User: An isoleucine sits among glutamates on one helix of the Bacteroidota damage-inducible protein DinB. How does this minibinder meet that surface?

Target: MSATSLLIEMEQEFVSTKNLLGILPEDRLHYKPHEKAMPLGQLAFHVATIPGRNLRFALDGQVETEVIVKHPTPVSKAEILIAFEESMNSVRALLKEEDTSWLKNDWKLLKSQNPIAEMPTYTFIRTFVLNHWYHHRGELTTYLRILNKKLPSIYGPTADVNPFA

Starting binder: SSSSFFKSREELKKLLDRIYEMAGGDEKEFEKLLKALESYIKRLEDDGYTAYPGGKKFKYSELIELIKEIAEEIKKENQ

In silico complex, binder last:
Amino acid sequence: MSATSLLIEMEQEFVSTKNLLGILPEDRLHYKPHEKAMPLGQLAFHVATIPGRNLRFALDGQVETEVIVKHPTPVSKAEILIAFEESMNSVRALLKEEDTSWLKNDWKLLKSQNPIAEMPTYTFIRTFVLNHWYHHRGELTTYLRILNKKLPSIYGPTADVNPFA
Amino acid sequence: SSSSFFKSREELKKLLDRIYEMAGGDEKEFEKLLKALESYIKRLEDDGYTAYPGGKKFKYSELIELIKEIAEEIKKENQ
């Protein structure tokens, strides 16, 4: 995994993610499809922040469990969109630096300063920066479909859009 | 070492340029988006991230003042 190939992948995913966040209904950010589900605003904020926030955790080589369990509630759609702009800006800044040797490092999850999991940094990035982001973005599309939004294409045709037509 | 949200003044200005673009050059809309940025930065500081524009650590209030300064530069550049 190189910084260049990672940036290419993330830039492509930024386009569709920005389009999806752009259709968020401002007045429905408290919506939950189930009483145990995350509200729309929290989920969208999580989708917006994963790329930048978790890539910074990858750079740090470690994170405390107490940091990663927080899911803040944004006050507005504007805050979600701003968070995504910052997230994209952070990714670009981190991956365009001259020194990307940290991509070859090991990564640790800590609990009270004790390592409780270890993995290569590239494994953390694939799972918790990329796959985790795409997973929650898929959840977000389901919320928006339930709310009767016309969905942009992400990887292919939807009921609303056929990018091959 | 701790993570830094903003590594340089240049990075912060790039973000503010994009926010001005999001506002379509409308200064009232730009001010609304800047308030949203203030809320987001407060969350980052609550989460333990250090704001470090221009290589200097900032308190939340100092970072907000820097944002206002750069925002005025951007408005002036687009007159």
């Amino acid at each position: 995994m190189s910084a260049t190939s990672l940036l290419i992948e993330m830039e492509q995913e930024f386009v569709s993610t920005k389009n999806l966040l752009g259709i968020l209904p401002e007045d429905r950010l408290h919506y939950k499809p189930h009483e145990k589900a995350m509200p729309l605003g929290q989920l969208a904020f999580h989708v917006a922040t994963i790329p930048g926030r978790n890539l910074r955790f990858a750079l740090d080589g470690q994170v405390e469990t107490e940091v990663i369990v927080k899911h803040p509630t944004p006050v507005s759609k504007a805050e979600i969109l701003i968070a995504f702009e910052e997230s994209m800006n952070s990714v670009r800044a981190l991956l365009k630096e001259e020194d990307t040797s940290w991509l070859k490092n090991d990564w640790k999850l800590l609990k009270s300063q004790n390592p409780i999991a270890e993995m290569p940094t590239y494994t953390f990035i694939r799972t918790f920066v990329l796959n985790h982001w795409y997973h929650h973005r898929g959840e977000l599309t389901t919320y928006l479909r339930i709310l009767n939004k016309k969905l942009p294409s992400i990887y292919g045709p939807t009921a609303d859009v056929n990018p091959f037509a | 070492s701790s993570s830094s949200f903003f590594k340089s003044r240049e990075e912060l200005k790039k973000l503010l340029d994009r926010i001005y673009e999001m506002a379509g050059g409308d200064e009232k809309e730009f001010e609304k988006l800047l308030k949203a940025l203030e809320s987001y930065i407060k969350r980052l500081e609550d989460d333990g991230y250090t704001a470090y524009p221009g290589g200097k650590k900032f308190k939340y209030s100092e970072l907000i003042e820097l944002i206002k300064e750069i925002a005025e530069e951007i408005k002036k550049e687009n007159q």

Model: Two binder helices lie against it, with I19, M22, L33 and L37 gathered around that isoleucine, the target's I82. All structures and outcomes here are computed, and none has been checked by experiment.

User: Binder K7, in the first helix, forms a salt bridge with target E97. What does K7Y do?

Model: The swap is predicted to be neutral and is not kept. The tyrosine rests against target E86, perhaps offsetting the lost charge pair.

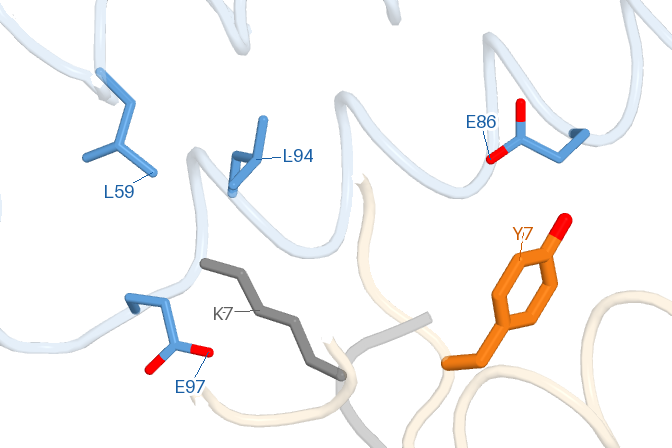
K7Y is shown with the old side chain gray, the new one orange, and target L59, E86, L94 and E97 blue. Each close-up shows one of several predicted models, with close polar atoms joined by dashes; only those that persist from model to model count as bonds in the text.

User: Nearby, F5 lies against target R56 and E86. What about F5A?

Model: Predicted affinity is about the same, and F5 stays. The binder shifts and alanine makes no lasting contact, so the ring seems dispensable.

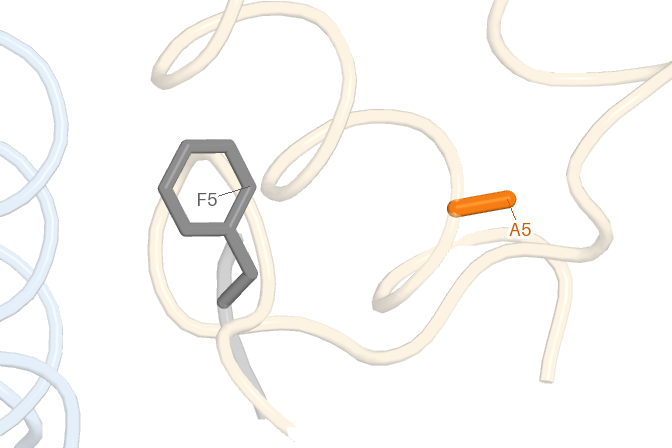
F5A is shown with the old binder overlaid on the new pose.

User: In the same helix, F6 touches target E86, and M22 touches target I82 and E85. How do F6W and M22V fare together?

Model: Predicted affinity falls, so neither is kept. Tryptophan only grazes target E86 and N89, while valine keeps E85 but loses I82. Shorter reach at position 22 may be the cost, though either swap could be responsible.

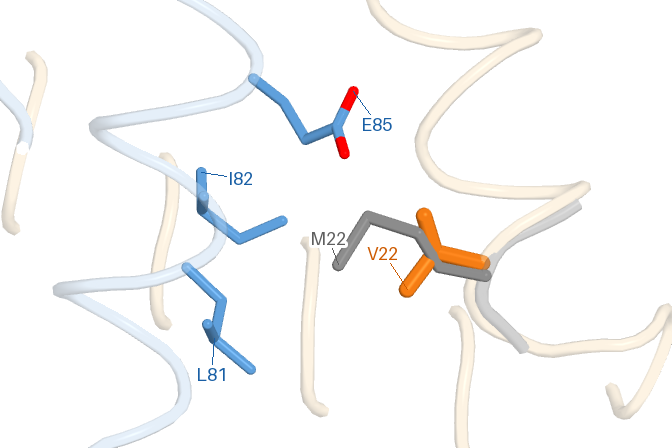
M22V is shown beside target L81, I82 and E85.

User: In the second helix, L33 touches target I82. R43 lies against target F45 and P72, hydrogen-bonds to the T73 backbone and pairs with E79. What about L33M with R43S?

Model: This variant is predicted to be strongly deleterious and is dropped. It has no reliable placement on the target, so contacts cannot explain the loss or assign it to one swap.

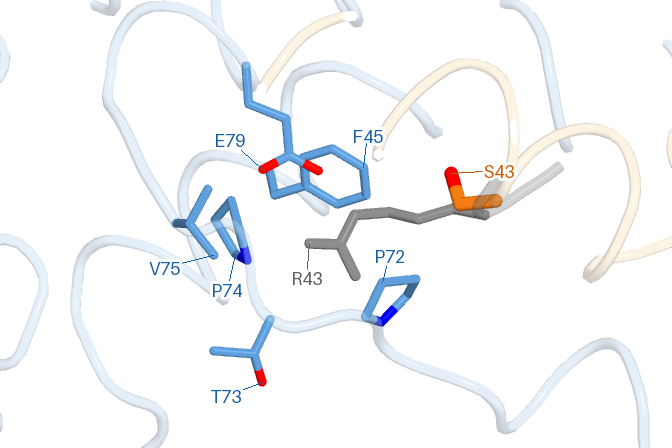
R43S is shown with target F45, P72, T73 and E79.

User: And L33V alone, changing that same neighbor of target I82?

Model: Predicted affinity is far lower, again without a dependable pose, so leucine stays. Valine is shorter and branches near the backbone, which may disturb the helix or its packing.

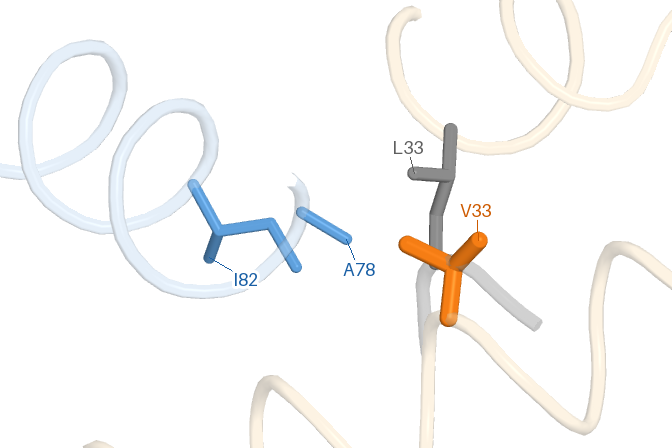
L33V is shown with target A78 and I82.

User: Binder R18 sits near the like charge of target R92, and I19 touches target I82. What happens with R18K and I19E?

Model: Predicted affinity falls sharply, and both are discarded. No trustworthy pose emerges. A carboxylate beside a nonpolar side chain is a plausible cause, since burying charge is costly, but I19E is not tested alone.

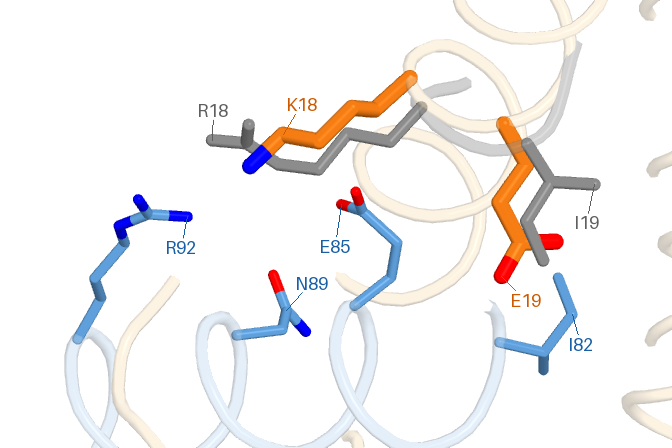
R18K and I19E are overlaid on the earlier pose, near target I82, E85, N89 and R92.

User: What if R18N, near target R92, comes with M22F, replacing the methionine on target I82 and E85?

Model: The pair is predicted to be strongly deleterious and is not kept. Asparagine only brushes target E85 and N89, and phenylalanine lies on L81 instead. The rigid ring may fit poorly where methionine can bend, though asparagine could contribute.

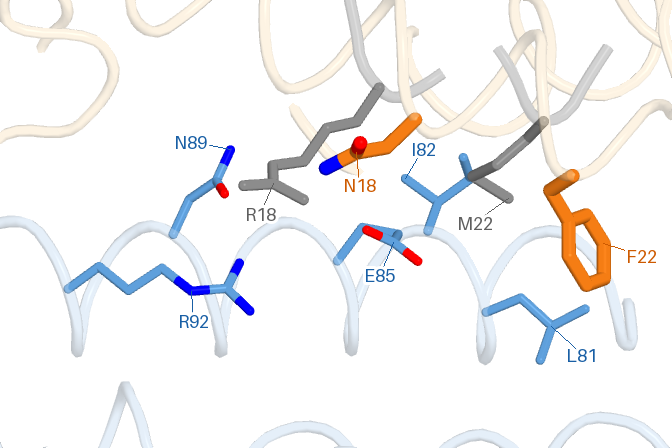
M22F and R18N are shown with target L81, I82, E85, N89 and R92.

User: A36, in the binder's second helix, rests on target A78. What does A36R do?

Model: Predicted affinity is much lower, so alanine stays. The binder cannot be placed with confidence, possibly because this close approach leaves no room for arginine.

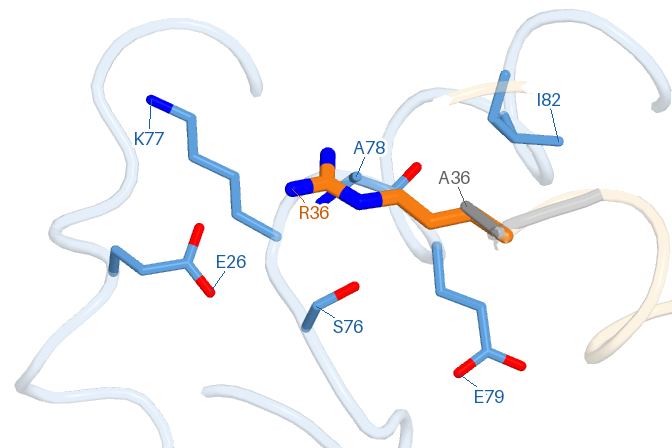
A36R is overlaid on the earlier pose, near target K77, A78, E79 and I82.

User: Back at binder F6, which touches target E86, what about F6R?

Model: Predicted affinity rises, making this the best design so far. Arginine has no lasting target contact, but the pose shifts: binder R18 now lies against target E85, and binder D47 gains a backbone hydrogen bond with target K70. The benefit seems indirect, perhaps because arginine suits an exposed position.

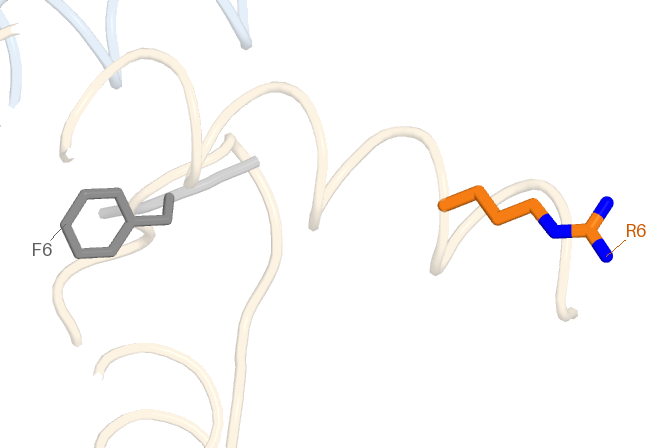
F6R is shown with the old binder overlaid on the new pose.

User: With R6 in place, binder loop residue Y52 touches target R56 and has a backbone hydrogen bond with S90, as binder G54 does with target N89. What about Y52V with G54A?

Model: Predicted affinity is lower, so the loop stays unchanged. Valine still touches target R56 and alanine skims A93 and E97, but both backbone bonds vanish, as does the bond from binder Y40 to target E86. The loop's shape may depend on glycine's flexibility, tyrosine's bulk or both.

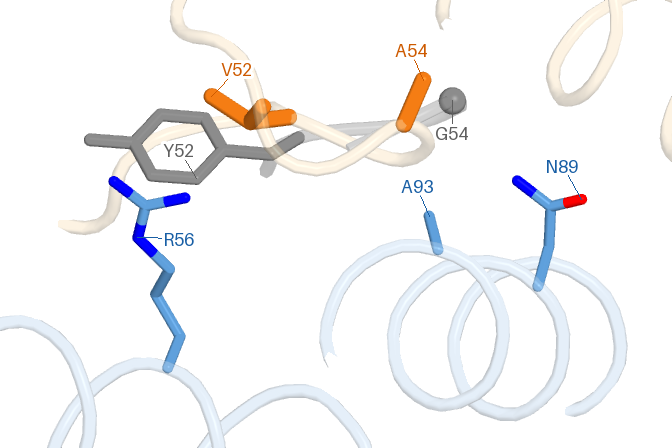
Y52V and G54A are shown with target R56, N89 and A93.

User: Binder R43 bonds to target T73 and E79, while G55 in the loop grazes target A93 and L94. How do R43T and G55E fare?

Model: They are predicted to be neutral and are not adopted. Neither new residue holds a target contact. The binder sits differently, which may compensate for losing arginine's bonds.

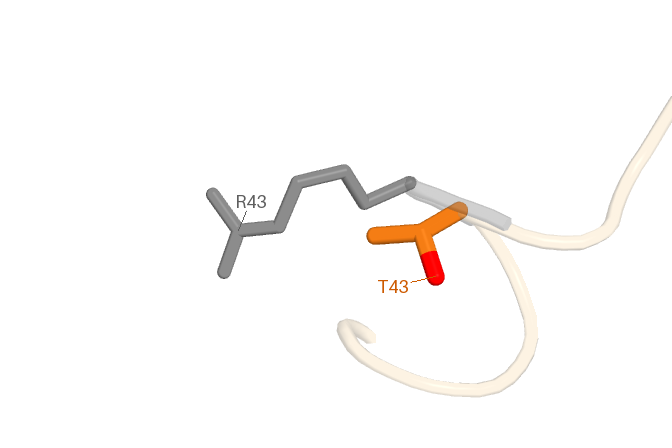
R43T is shown with the old binder overlaid on the new pose.

User: Binder R18 now forms a salt bridge with target E85, and I19 still touches target I82. What about R18V with I19A?

Model: The variant is predicted to be deleterious and is set aside. Valine touches target E85 without pairing charges, alanine hardly reaches I82, and binder M22 loses I82 too. Thinner nonpolar cover and the missing salt bridge could both matter.

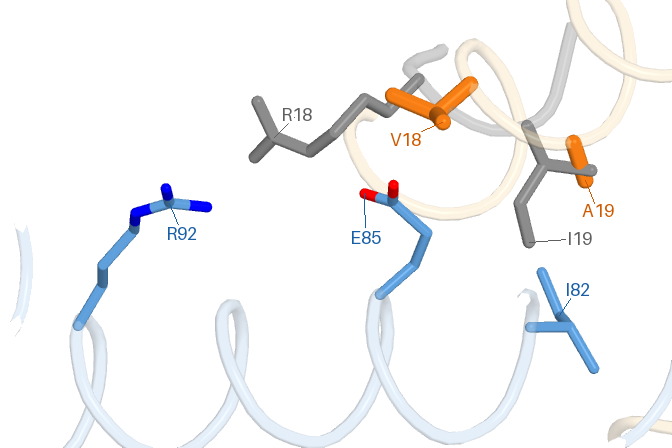
R18V and I19A are shown with target I82, E85 and R92.

User: E11, in the binder's first helix, has a backbone hydrogen bond with target N89 and touches A93. What does E11D change?

Model: Predicted affinity holds roughly steady, and E11 stays. Aspartate keeps both contacts, which apparently do not need the longer side chain.

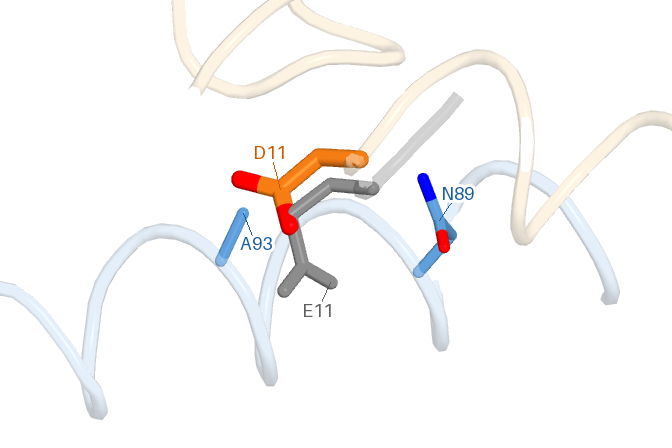
E11D is shown with target N89 and A93.

User: What about R18Q with D47N? Binder R18 pairs with target E85, and D47, in the second helix, has that backbone bond with target K70.

Model: Together they are predicted to be beneficial, and both join the best design so far. Glutamine hydrogen-bonds to target E85 and N89, while asparagine keeps the K70 bond and touches P72. Glutamine may avoid repulsion from target R92 while reaching farther than the earlier asparagine at position 18, but neither swap can be credited alone.

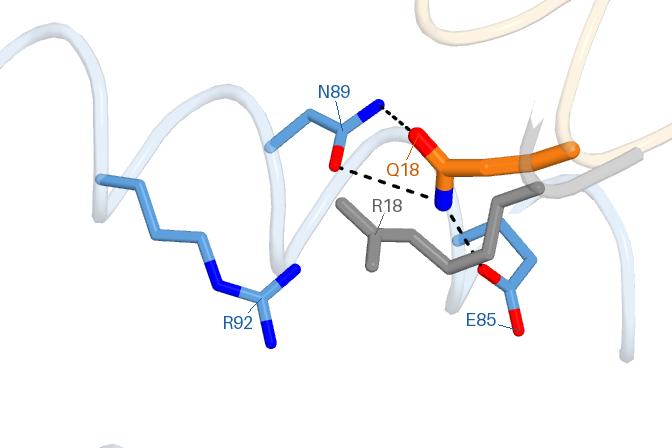
R18Q is shown with target E85, N89 and R92.

User: Binder S3 and F5 have no lasting target contacts in this design. What do S3P and F5L do?

Model: Predicted affinity is essentially unchanged, and neither is kept. The new residues also stay off the target, suggesting this tip of the helix contributes little.

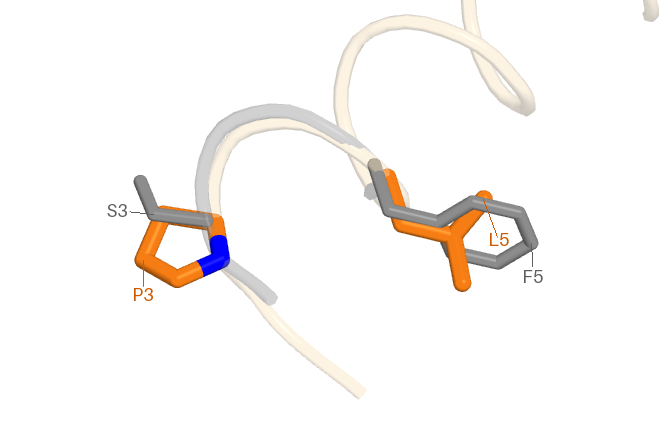
S3P and F5L are shown with no target residue close enough to draw.

User: L44, in the binder's second helix, has no steady partner, and P53 in its loop brushes target E86. What about L44M with P53V?

Model: Predicted affinity is higher, and both are carried forward. Methionine settles against target F45, T49 and R53, while valine makes no lasting contact. Binder M22 also gains target I82, and binder S39 bonds to target E79. Methionine's flexible reach may fill unused space, though the loop swap could also help.

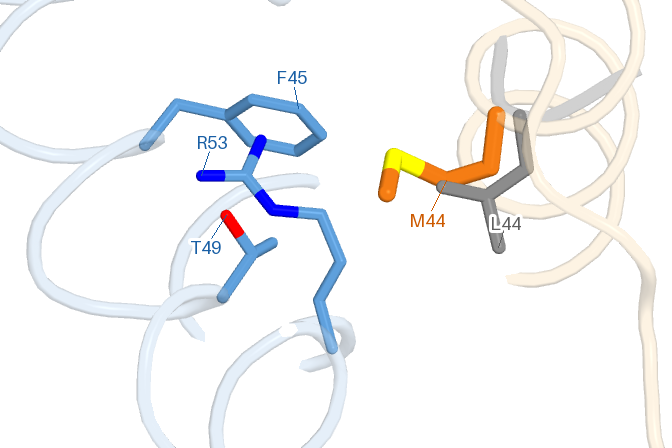
L44M is shown with target F45, T49 and R53.

User: Binder I19 touches target I82, and R43 now lies along target F45, P72, T73, P74 and E79, bonding to T73 and E79. What follows from I19V with R43L?

Model: Predicted affinity falls steeply, so both are rejected. Valine scarcely reaches target I82. Leucine keeps F45, P72 and P74 but loses the hydrogen bond and salt bridge. Either swap, or both, may account for the drop.

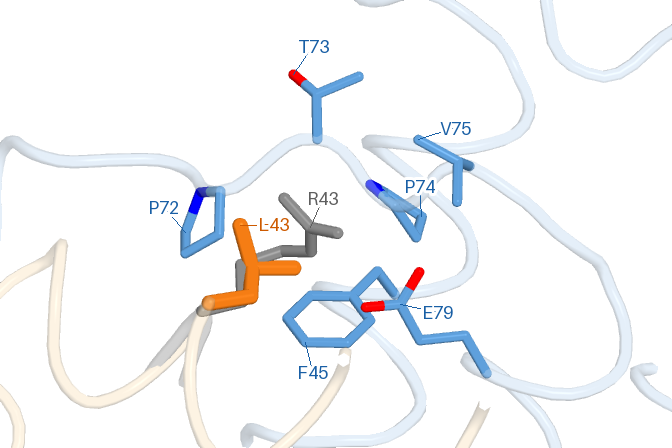
R43L is shown with target F45, P72, T73, P74 and E79.

User: Y40, in the binder's second helix, touches target F45, A83 and E86 and hydrogen-bonds to E86. What about Y40F with R43K, replacing that same arginine?

Model: The pair is predicted to be deleterious and is not kept. Phenylalanine preserves the packing and adds a backbone bond with target E79, but loses the E86 bond. Lysine keeps arginine's polar links but loses target P74. The missing hydroxyl or lysine's smaller contact surface may explain it.

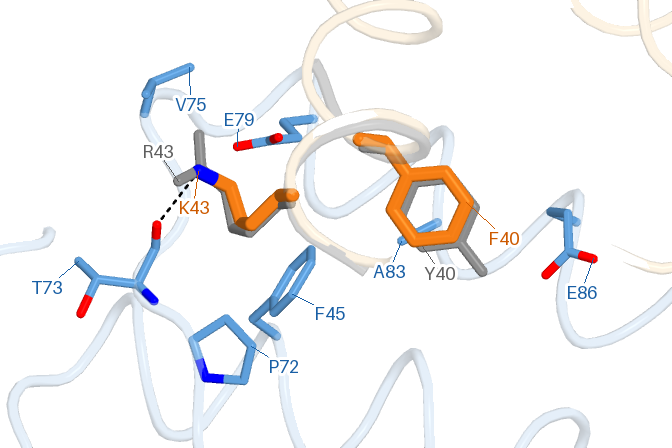
R43K and Y40F are shown with target F45, P72, T73, E79, A83 and E86.

User: Which design comes out best overall?

Model: The one carrying F6R, R18Q, L44M, D47N and P53V. Its predicted affinity is far higher than the starting binder's, and its interface is confidently modelled.

Final binder: SSSSFRKSREELKKLLDQIYEMAGGDEKEFEKLLKALESYIKRMEDNGYTAYVGGKKFKYSELIELIKEIAEEIKKENQ

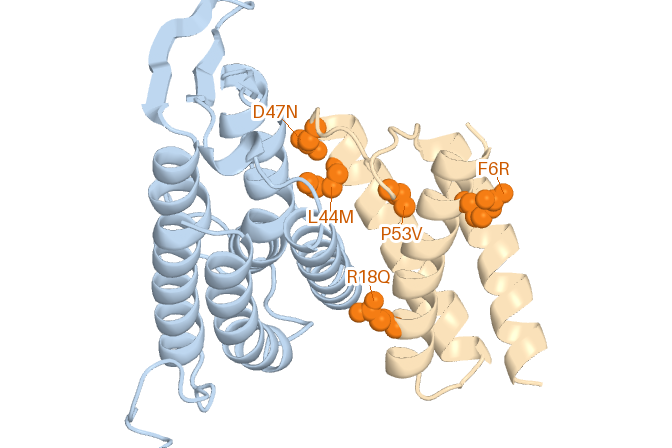
The final complex is shown with the target pale blue, the binder pale orange and the changed side chains as orange spheres.

User: What does this target want from a binder?

Model: The predictions favor nonpolar cover for target I82 from binder I19, M22 and L37, with small A36 facing target A78. Leucine is also favored at binder position 33, although it is not among the final contacts.

Around target F45, they favor binder Y40, whose hydroxyl can bond to target E86, flexible M44, and R43 reaching target T73 and E79. Replacing that arginine is neutral only in a variant with a different pose. Neutral amides suit binder positions 18 and 47 as a pair, and arginine suits position 6 without a direct contact.

The predictions disfavor valine at binder position 33 and arginine at 36. Less certainly, because the swaps come in pairs, they also argue against shortening or charging I19, putting valine or phenylalanine at 22, removing Y40's hydroxyl, and replacing the loop's Y52 and G54.